# Mutating a nanobody against a WYL domain-containing protein

The target is a WYL domain-containing protein from Staphylococcus aureus.

Target sequence: MHLQELESKFIKKMYIDPLLSTNRIFEKLKMTIKLRVHESIVERLLDFCDYDSFRQENNRYYVVDFPFIDNSYYFGLILSFGDKCEVIEPTEIRNKMKQTIKKMADNYK

Starting nanobody (both chains numbered sequentially): QVQLQESGGGLVQAGGSLRLSCAVSGISVRTAFNYWYRQAPGKQRELVAIIAGGGYTEYADSAKGRFTISRDNTKNTVYLQMDNLKPEDTAVYYCNASKGSSQYWGQGTQVTVSS

Backbone model:
Amino acid sequence: MHLQELESKFIKKMYIDPLLSTNRIFEKLKMTIKLRVHESIVERLLDFCDYDSFRQENNRYYVVDFPFIDNSYYFGLILSFGDKCEVIEPTEIRNKMKQTIKKMADNYK
Amino acid sequence: QVQLQESGGGLVQAGGSLRLSCAVSGISVRTAFNYWYRQAPGKQRELVAIIAGGGYTEYADSAKGRFTISRDNTKNTVYLQMDNLKPEDTAVYYCNASKGSSQYWGQGTQVTVSS
């Protein structure tokens, strides 16, 4: 089997399999982020993730694996929790949140 | 075990409407990413709509304004309301549920739109 022939068959399979092409786009946007959340907002987060996603960190805080899409809706949702919610990981999302909050603070100067 | 079962497909005249259902067992539709896909003969399977936790929705351009994804958490069922149907909407429609790294597919339901 020649390498060129194998590559051609692989390319054709990718184009015929809509799951590969479609999921590739959504897989780049869809992710799980790690949040540190105050106990007071846990019930509100249960609309988005299940109870077994939470791990108690201390008396007042939980760490949660949160289903997330990198778009304005999900950033707005996280911002709506104010100081009760912190993005821990991934660093890319944490930094985007940090930059947004900095710009918001400038509006009140 | 996770199972997805589509229903509600059929033959409909252009301009008509259909409502597809995807009954889900084994995982909750409330917190999963739930999708409708479709595949026409000789074409690639394409995403039609998504609904996620908290009621987030998104639509392919071909579906916007005509199709509505929804869910009933009590029945653990996802719906696709399809209005103003066109012959080019003819396809097998599949539901998909994604939770964590796992994905689950139904077997599909045929929608045929006659001119």

All structures and binding outcomes here are computer predictions, not measurements.

## 1. Positions 35 and 54

The variant with Y to Q at position 35 (CDR1) and G to F at position 54 (CDR2) showed a large predicted loss in affinity. Y35 had grazed target K30, and G54 had hydrogen-bonded backbone to backbone with target D47. Such a close approach may leave little room for a ring, but the variant could not be placed reliably, and neither mutation was isolated.

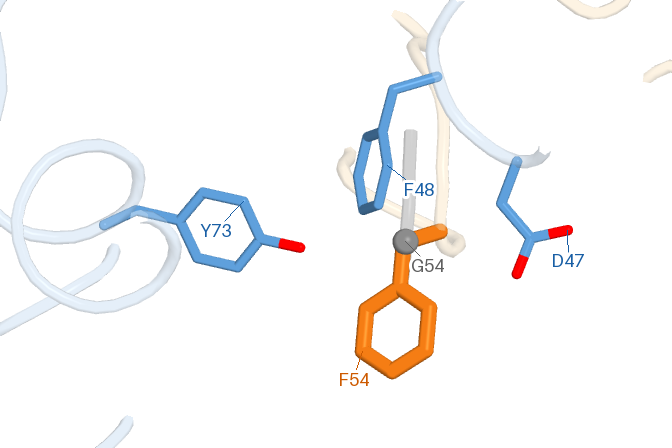
G54F near target D47, F48 and Y73, with the old side chain gray, the new orange and target residues blue. These views use one predicted model apiece and draw its polar contacts as dashes; the description keeps to bonds found in a majority of the models.

## 2. Positions 54 and 56

Computed binding was much weaker for G to R at position 54 with Y to R at position 56. Besides replacing the glycine, this removed a CDR2 tyrosine that hydrogen-bonded to target N71 and lay against Y73 and Y74. No dependable pose emerged to show which change mattered.

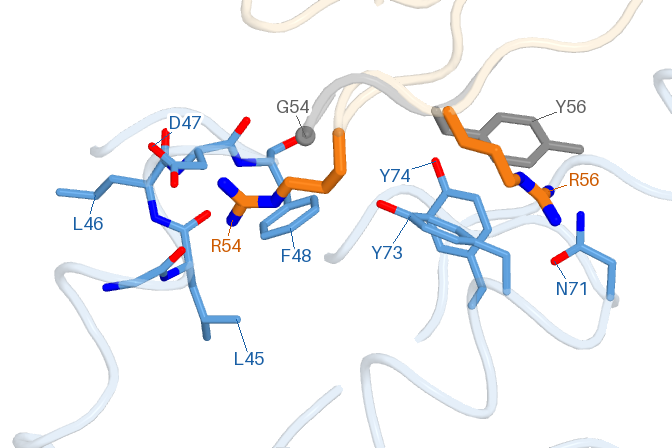
G54R and Y56R laid onto the earlier pose, near target D47, N71, Y73 and Y74.

## 3. Positions 32 and 50

With A to S at position 32 (CDR1) and I to M at position 50 (CDR2), the nanobody was predicted to be the stronger binder, and became the incumbent. Neither residue at 32 touched the target steadily. Flexible M50 just reached target I69, where isoleucine had made no steady contact, but so light a touch hardly explains the gain.

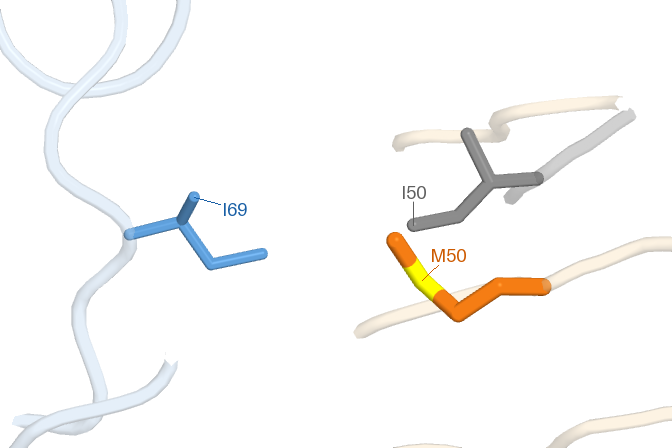
I50M beside target I69.

## 4. Positions 28 and 30

Two CDR1 mutations, S to R at position 28 and R to K at position 30, brought a predicted gain in affinity and were kept. Binder R30 had hydrogen-bonded to the target's L46 backbone and formed a salt bridge with D50. Now R28 paired with D50, where serine had made no steady contact, while binder K30 leaned on target D47 and paired with its charge. Engaging both aspartates plausibly helped.

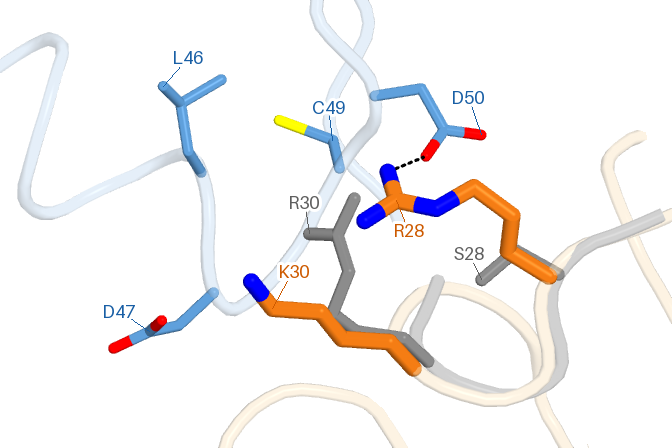
S28R and R30K with target L46, D47, C49 and D50.

## 5. Positions 33 and 50

Binding was computed to be far weaker for F to T at position 33 (CDR1) with M to Q at position 50. F33 had rested against target K30, P67 and I69, and M50 had brushed I69. More polar replacements probably suited this largely nonpolar surface poorly, although no credible pose was found.

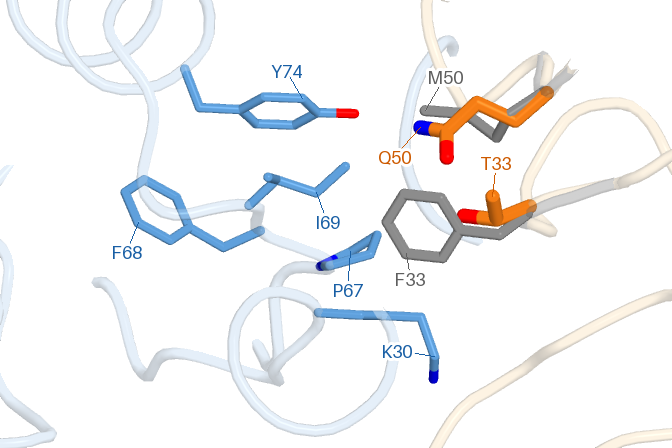
F33T and M50Q laid onto the earlier pose, near target K30, P67 and I69.

## 6. Positions 33 and 98

Built from the incumbent, the variant with F to I at position 33 and S to T at position 98 (CDR3) was a much weaker predicted binder. I33 retained target K30 but lost P67 and I69. T98 merely skimmed that lysine, to which serine had hydrogen-bonded. Either loss could have contributed.

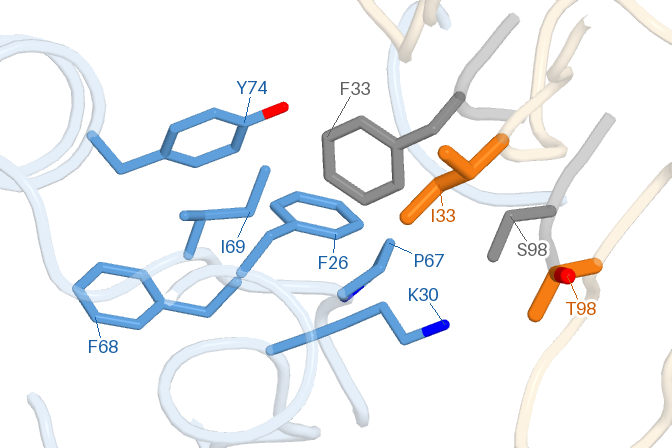
F33I and S98T with target K30, P67 and I69.

## 7. Position 56

Y to V at position 56 caused a large drop in predicted affinity. Valine still met target Y73 and Y74, and framework Y37 gained packing against target N23, but the hydrogen bond to N71 vanished. The site apparently favored tyrosine's combination of a broad ring and a hydroxyl.

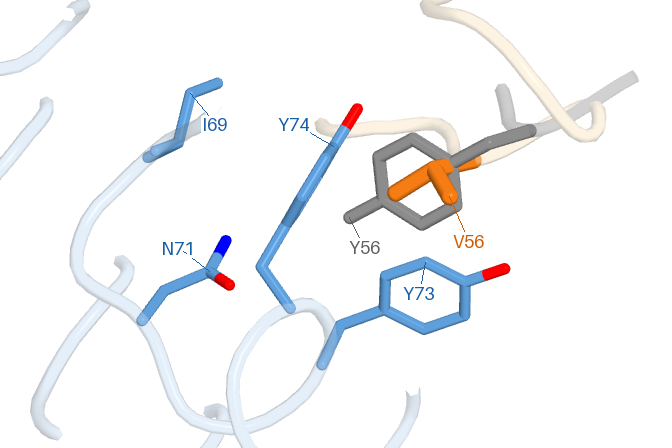
Y56V with target N71, Y73 and Y74.

## 8. Position 35

For Y to K at position 35, the computation gave weaker binding. In the incumbent, Y35 sat against target F26. Lysine instead brought a positive charge close to target K30, so repulsion was a likely cause.

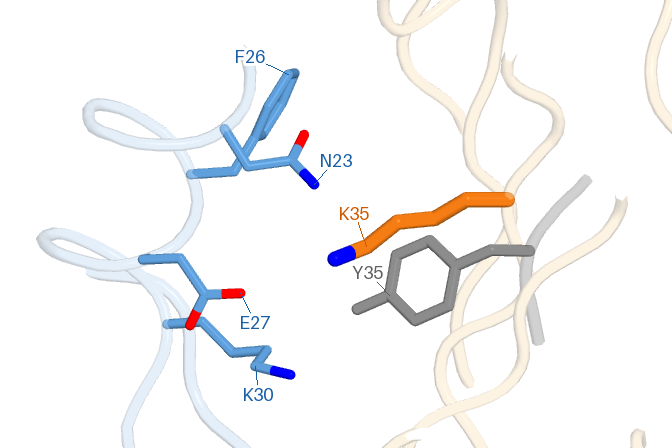
Y35K near target F26 and K30.

## 9. Positions 31 and 33

The variant combining T to I at position 31 (CDR1) with F to D at position 33 was predicted to bind far more weakly. T31 had nestled against target F48, C49 and D50, hydrogen-bonding to the last. Isoleucine lacks that hydroxyl, and aspartate replaced a nonpolar ring with a charge. Without a trustworthy pose, these explanations remained tentative.

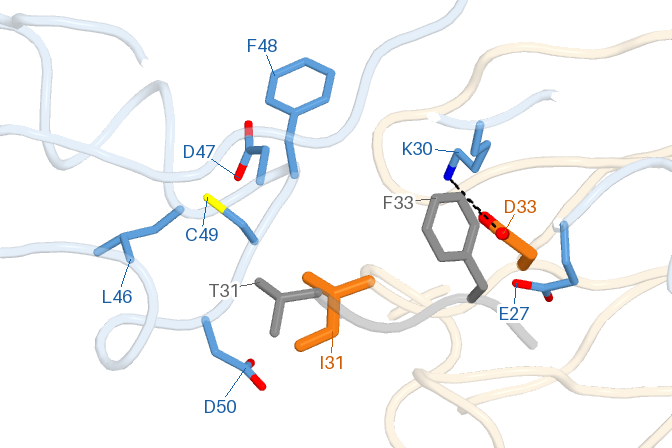
T31I and F33D with target K30, F48, C49 and D50.

## 10. Position 35

Y to N at position 35 left predicted affinity about the same, and the incumbent stayed. Asparagine gave up target F26 and made no steady contact, while binder M50 settled against target I69. The tyrosine ring thus seemed dispensable.

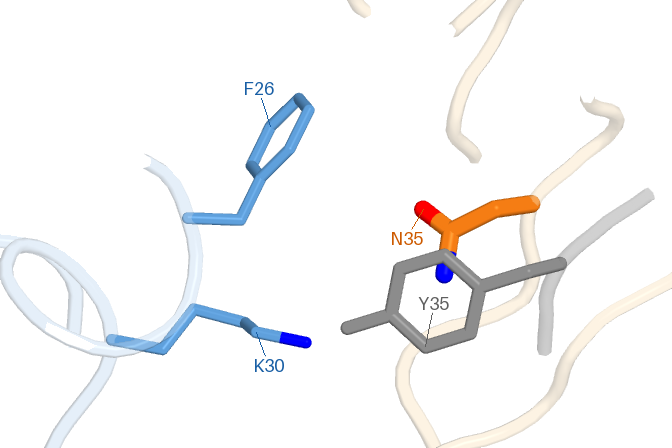
Y35N near target F26 and K30.

## 11. Position 35

Computed binding tightened with Y to V at position 35, giving a new incumbent. Valine preserved the contact with target F26, and binder E58 in CDR2 gained a hydrogen bond to target N71. A compact nonpolar side chain may have let the surfaces fit better while avoiding charge near target K30.

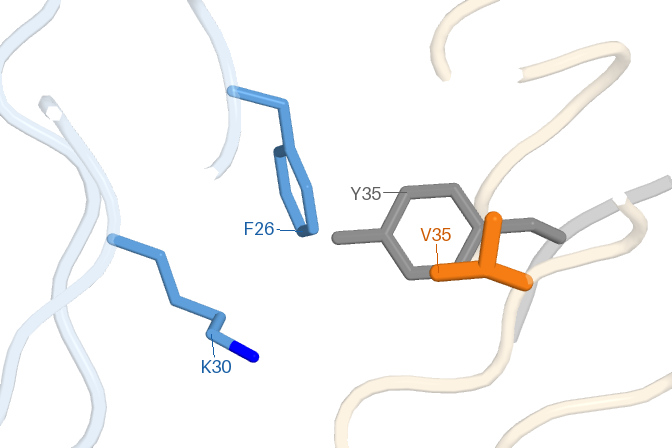
Y35V near target F26 and K30.

## 12. Positions 33 and 52

The variant with F to L at position 33 and A to F at position 52 (CDR2) was predicted to be much the weaker binder. F33 had by now spanned target F26, K30, P67, F68 and I69; leucine kept only K30. F52 lay against target I69 and Y74, where alanine had only grazed Y74. However, the pose shifted, separating binder M50 from target F26 and breaking the hydrogen bonds of binder E58 and S98.

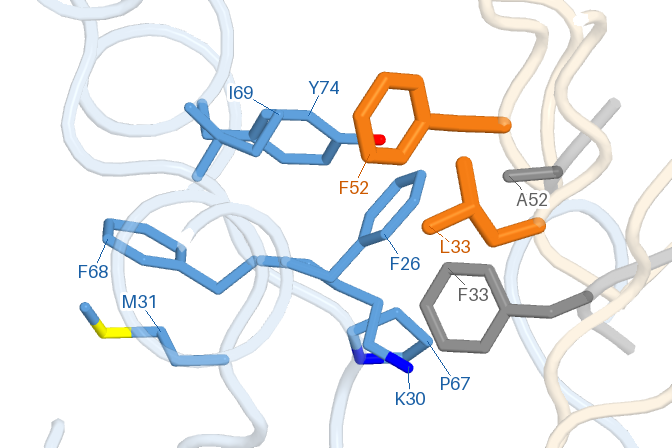
F33L and A52F with target F26, K30, P67, I69 and Y74.

## 13. Positions 33 and 50

Predicted affinity fell sharply for F to V at position 33 with M to I at position 50. I50 touched target F26 as methionine had, but V33 retained only target K30. In a shifted pose, binder K30 met target D47 and Y56 met target I69, while E58 lost its hydrogen bond. The contacts pointed toward the missing ring.

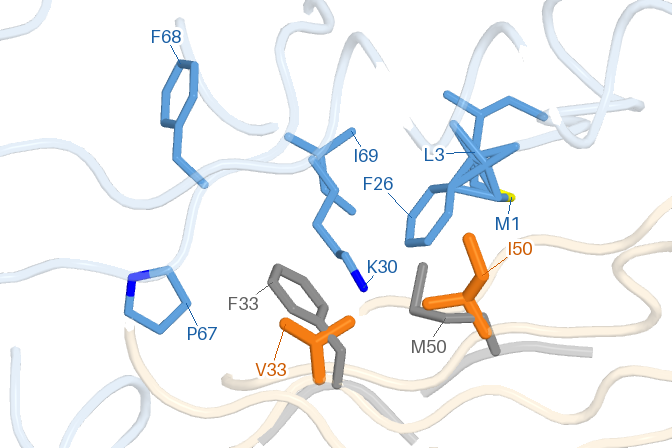
F33V and M50I with target F26, K30, P67, F68 and I69.

## 14. Position 52

A to R at position 52 gave far weaker computed binding. Unlike alanine, arginine hydrogen-bonded to the target backbone at L29 and F68 and pressed against P67 and I69. Yet the nanobody moved: despite fresh contacts elsewhere, F33 lost target P67, M50 lost target F26, and E58 lost target N71. The bulk probably displaced better interactions.

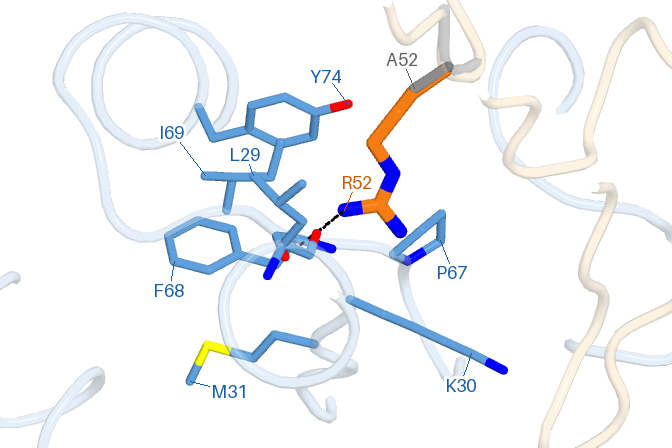
A52R, with the old binder laid onto the new pose, near target L29, P67, F68 and I69.

## 15. Positions 33 and 53

With F to V at position 33 and G to F at position 53 (CDR2), the nanobody was a far weaker predicted binder. V33 held only target F26. Glycine had skirted target D47, F48 and Y74, whereas F53 contacted F48, P67, F68, I69 and Y74, with a backbone hydrogen bond to Y74. The pose shifted and E58's hydrogen bond broke. A neighboring ring evidently could not substitute for F33.

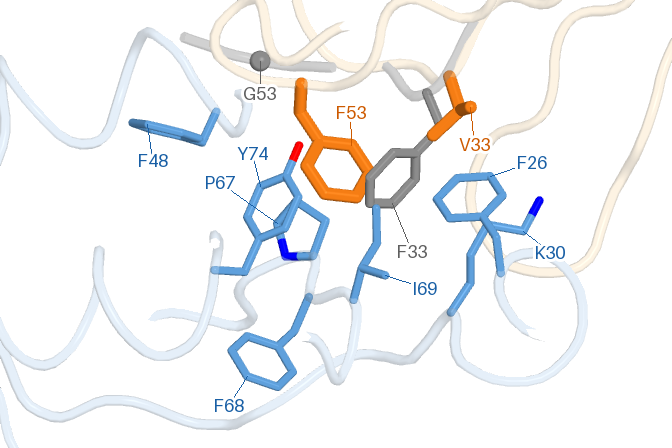
F33V and G53F with target F26, F48, P67, F68, I69 and Y74.

## 16. Position 33

F to V at position 33, alone, produced a large predicted loss in affinity. Valine reached only target K30 and the pose shifted, although binder M50 gained contact with target I69. Removing the ring was therefore sufficient for a loss, probably because smaller side chains could not span this patch.

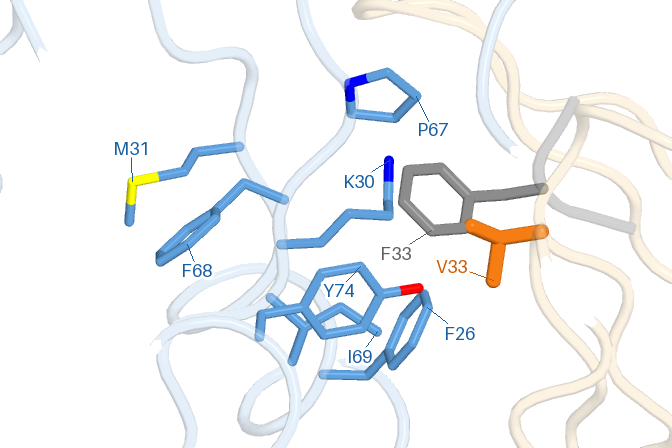
F33V with target F26, K30, P67, F68 and I69.

## What the target wants from a binder

The best design was variant 11, carrying S28R, R30K, A32S, Y35V and I50M. It was predicted to bind far better than the starting nanobody, with moderate confidence in its interface.

Final sequence: QVQLQESGGGLVQAGGSLRLSCAVSGIRVKTSFNVWYRQAPGKQRELVAMIAGGGYTEYADSAKGRFTISRDNTKNTVYLQMDNLKPEDTAVYYCNASKGSSQYWGQGTQVTVSS

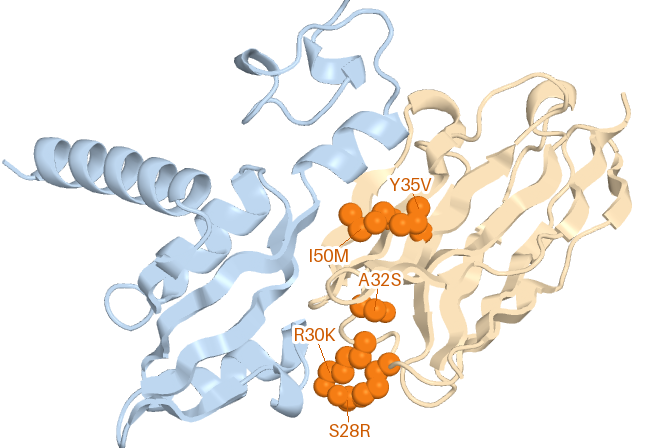
The final complex, with the target pale blue, the binder pale orange and side chains differing from the start as orange spheres.

The predictions favor phenylalanine at binder position 33, covering target F26, K30 and P67 through I69, with nonpolar V35 and M50 also against F26. They favor tyrosine at 56, against target Y73 and Y74 and sharing N71 with binder E58. Positive side chains suit the target's acidic patch, with binder R28 meeting D50 and K99 meeting D50 and D52. Hydroxyls at binder T31 and S98 supply hydrogen bonds to target D50 and K30, although neither was tested alone.

The predictions disfavor shrinking binder F33 or Y56, placing lysine at 35, and adding bulk at 52. Glycine looks safest at 53 and 54, though those were changed only alongside other mutations. New contacts did not pay when they came at the expense of the existing pose.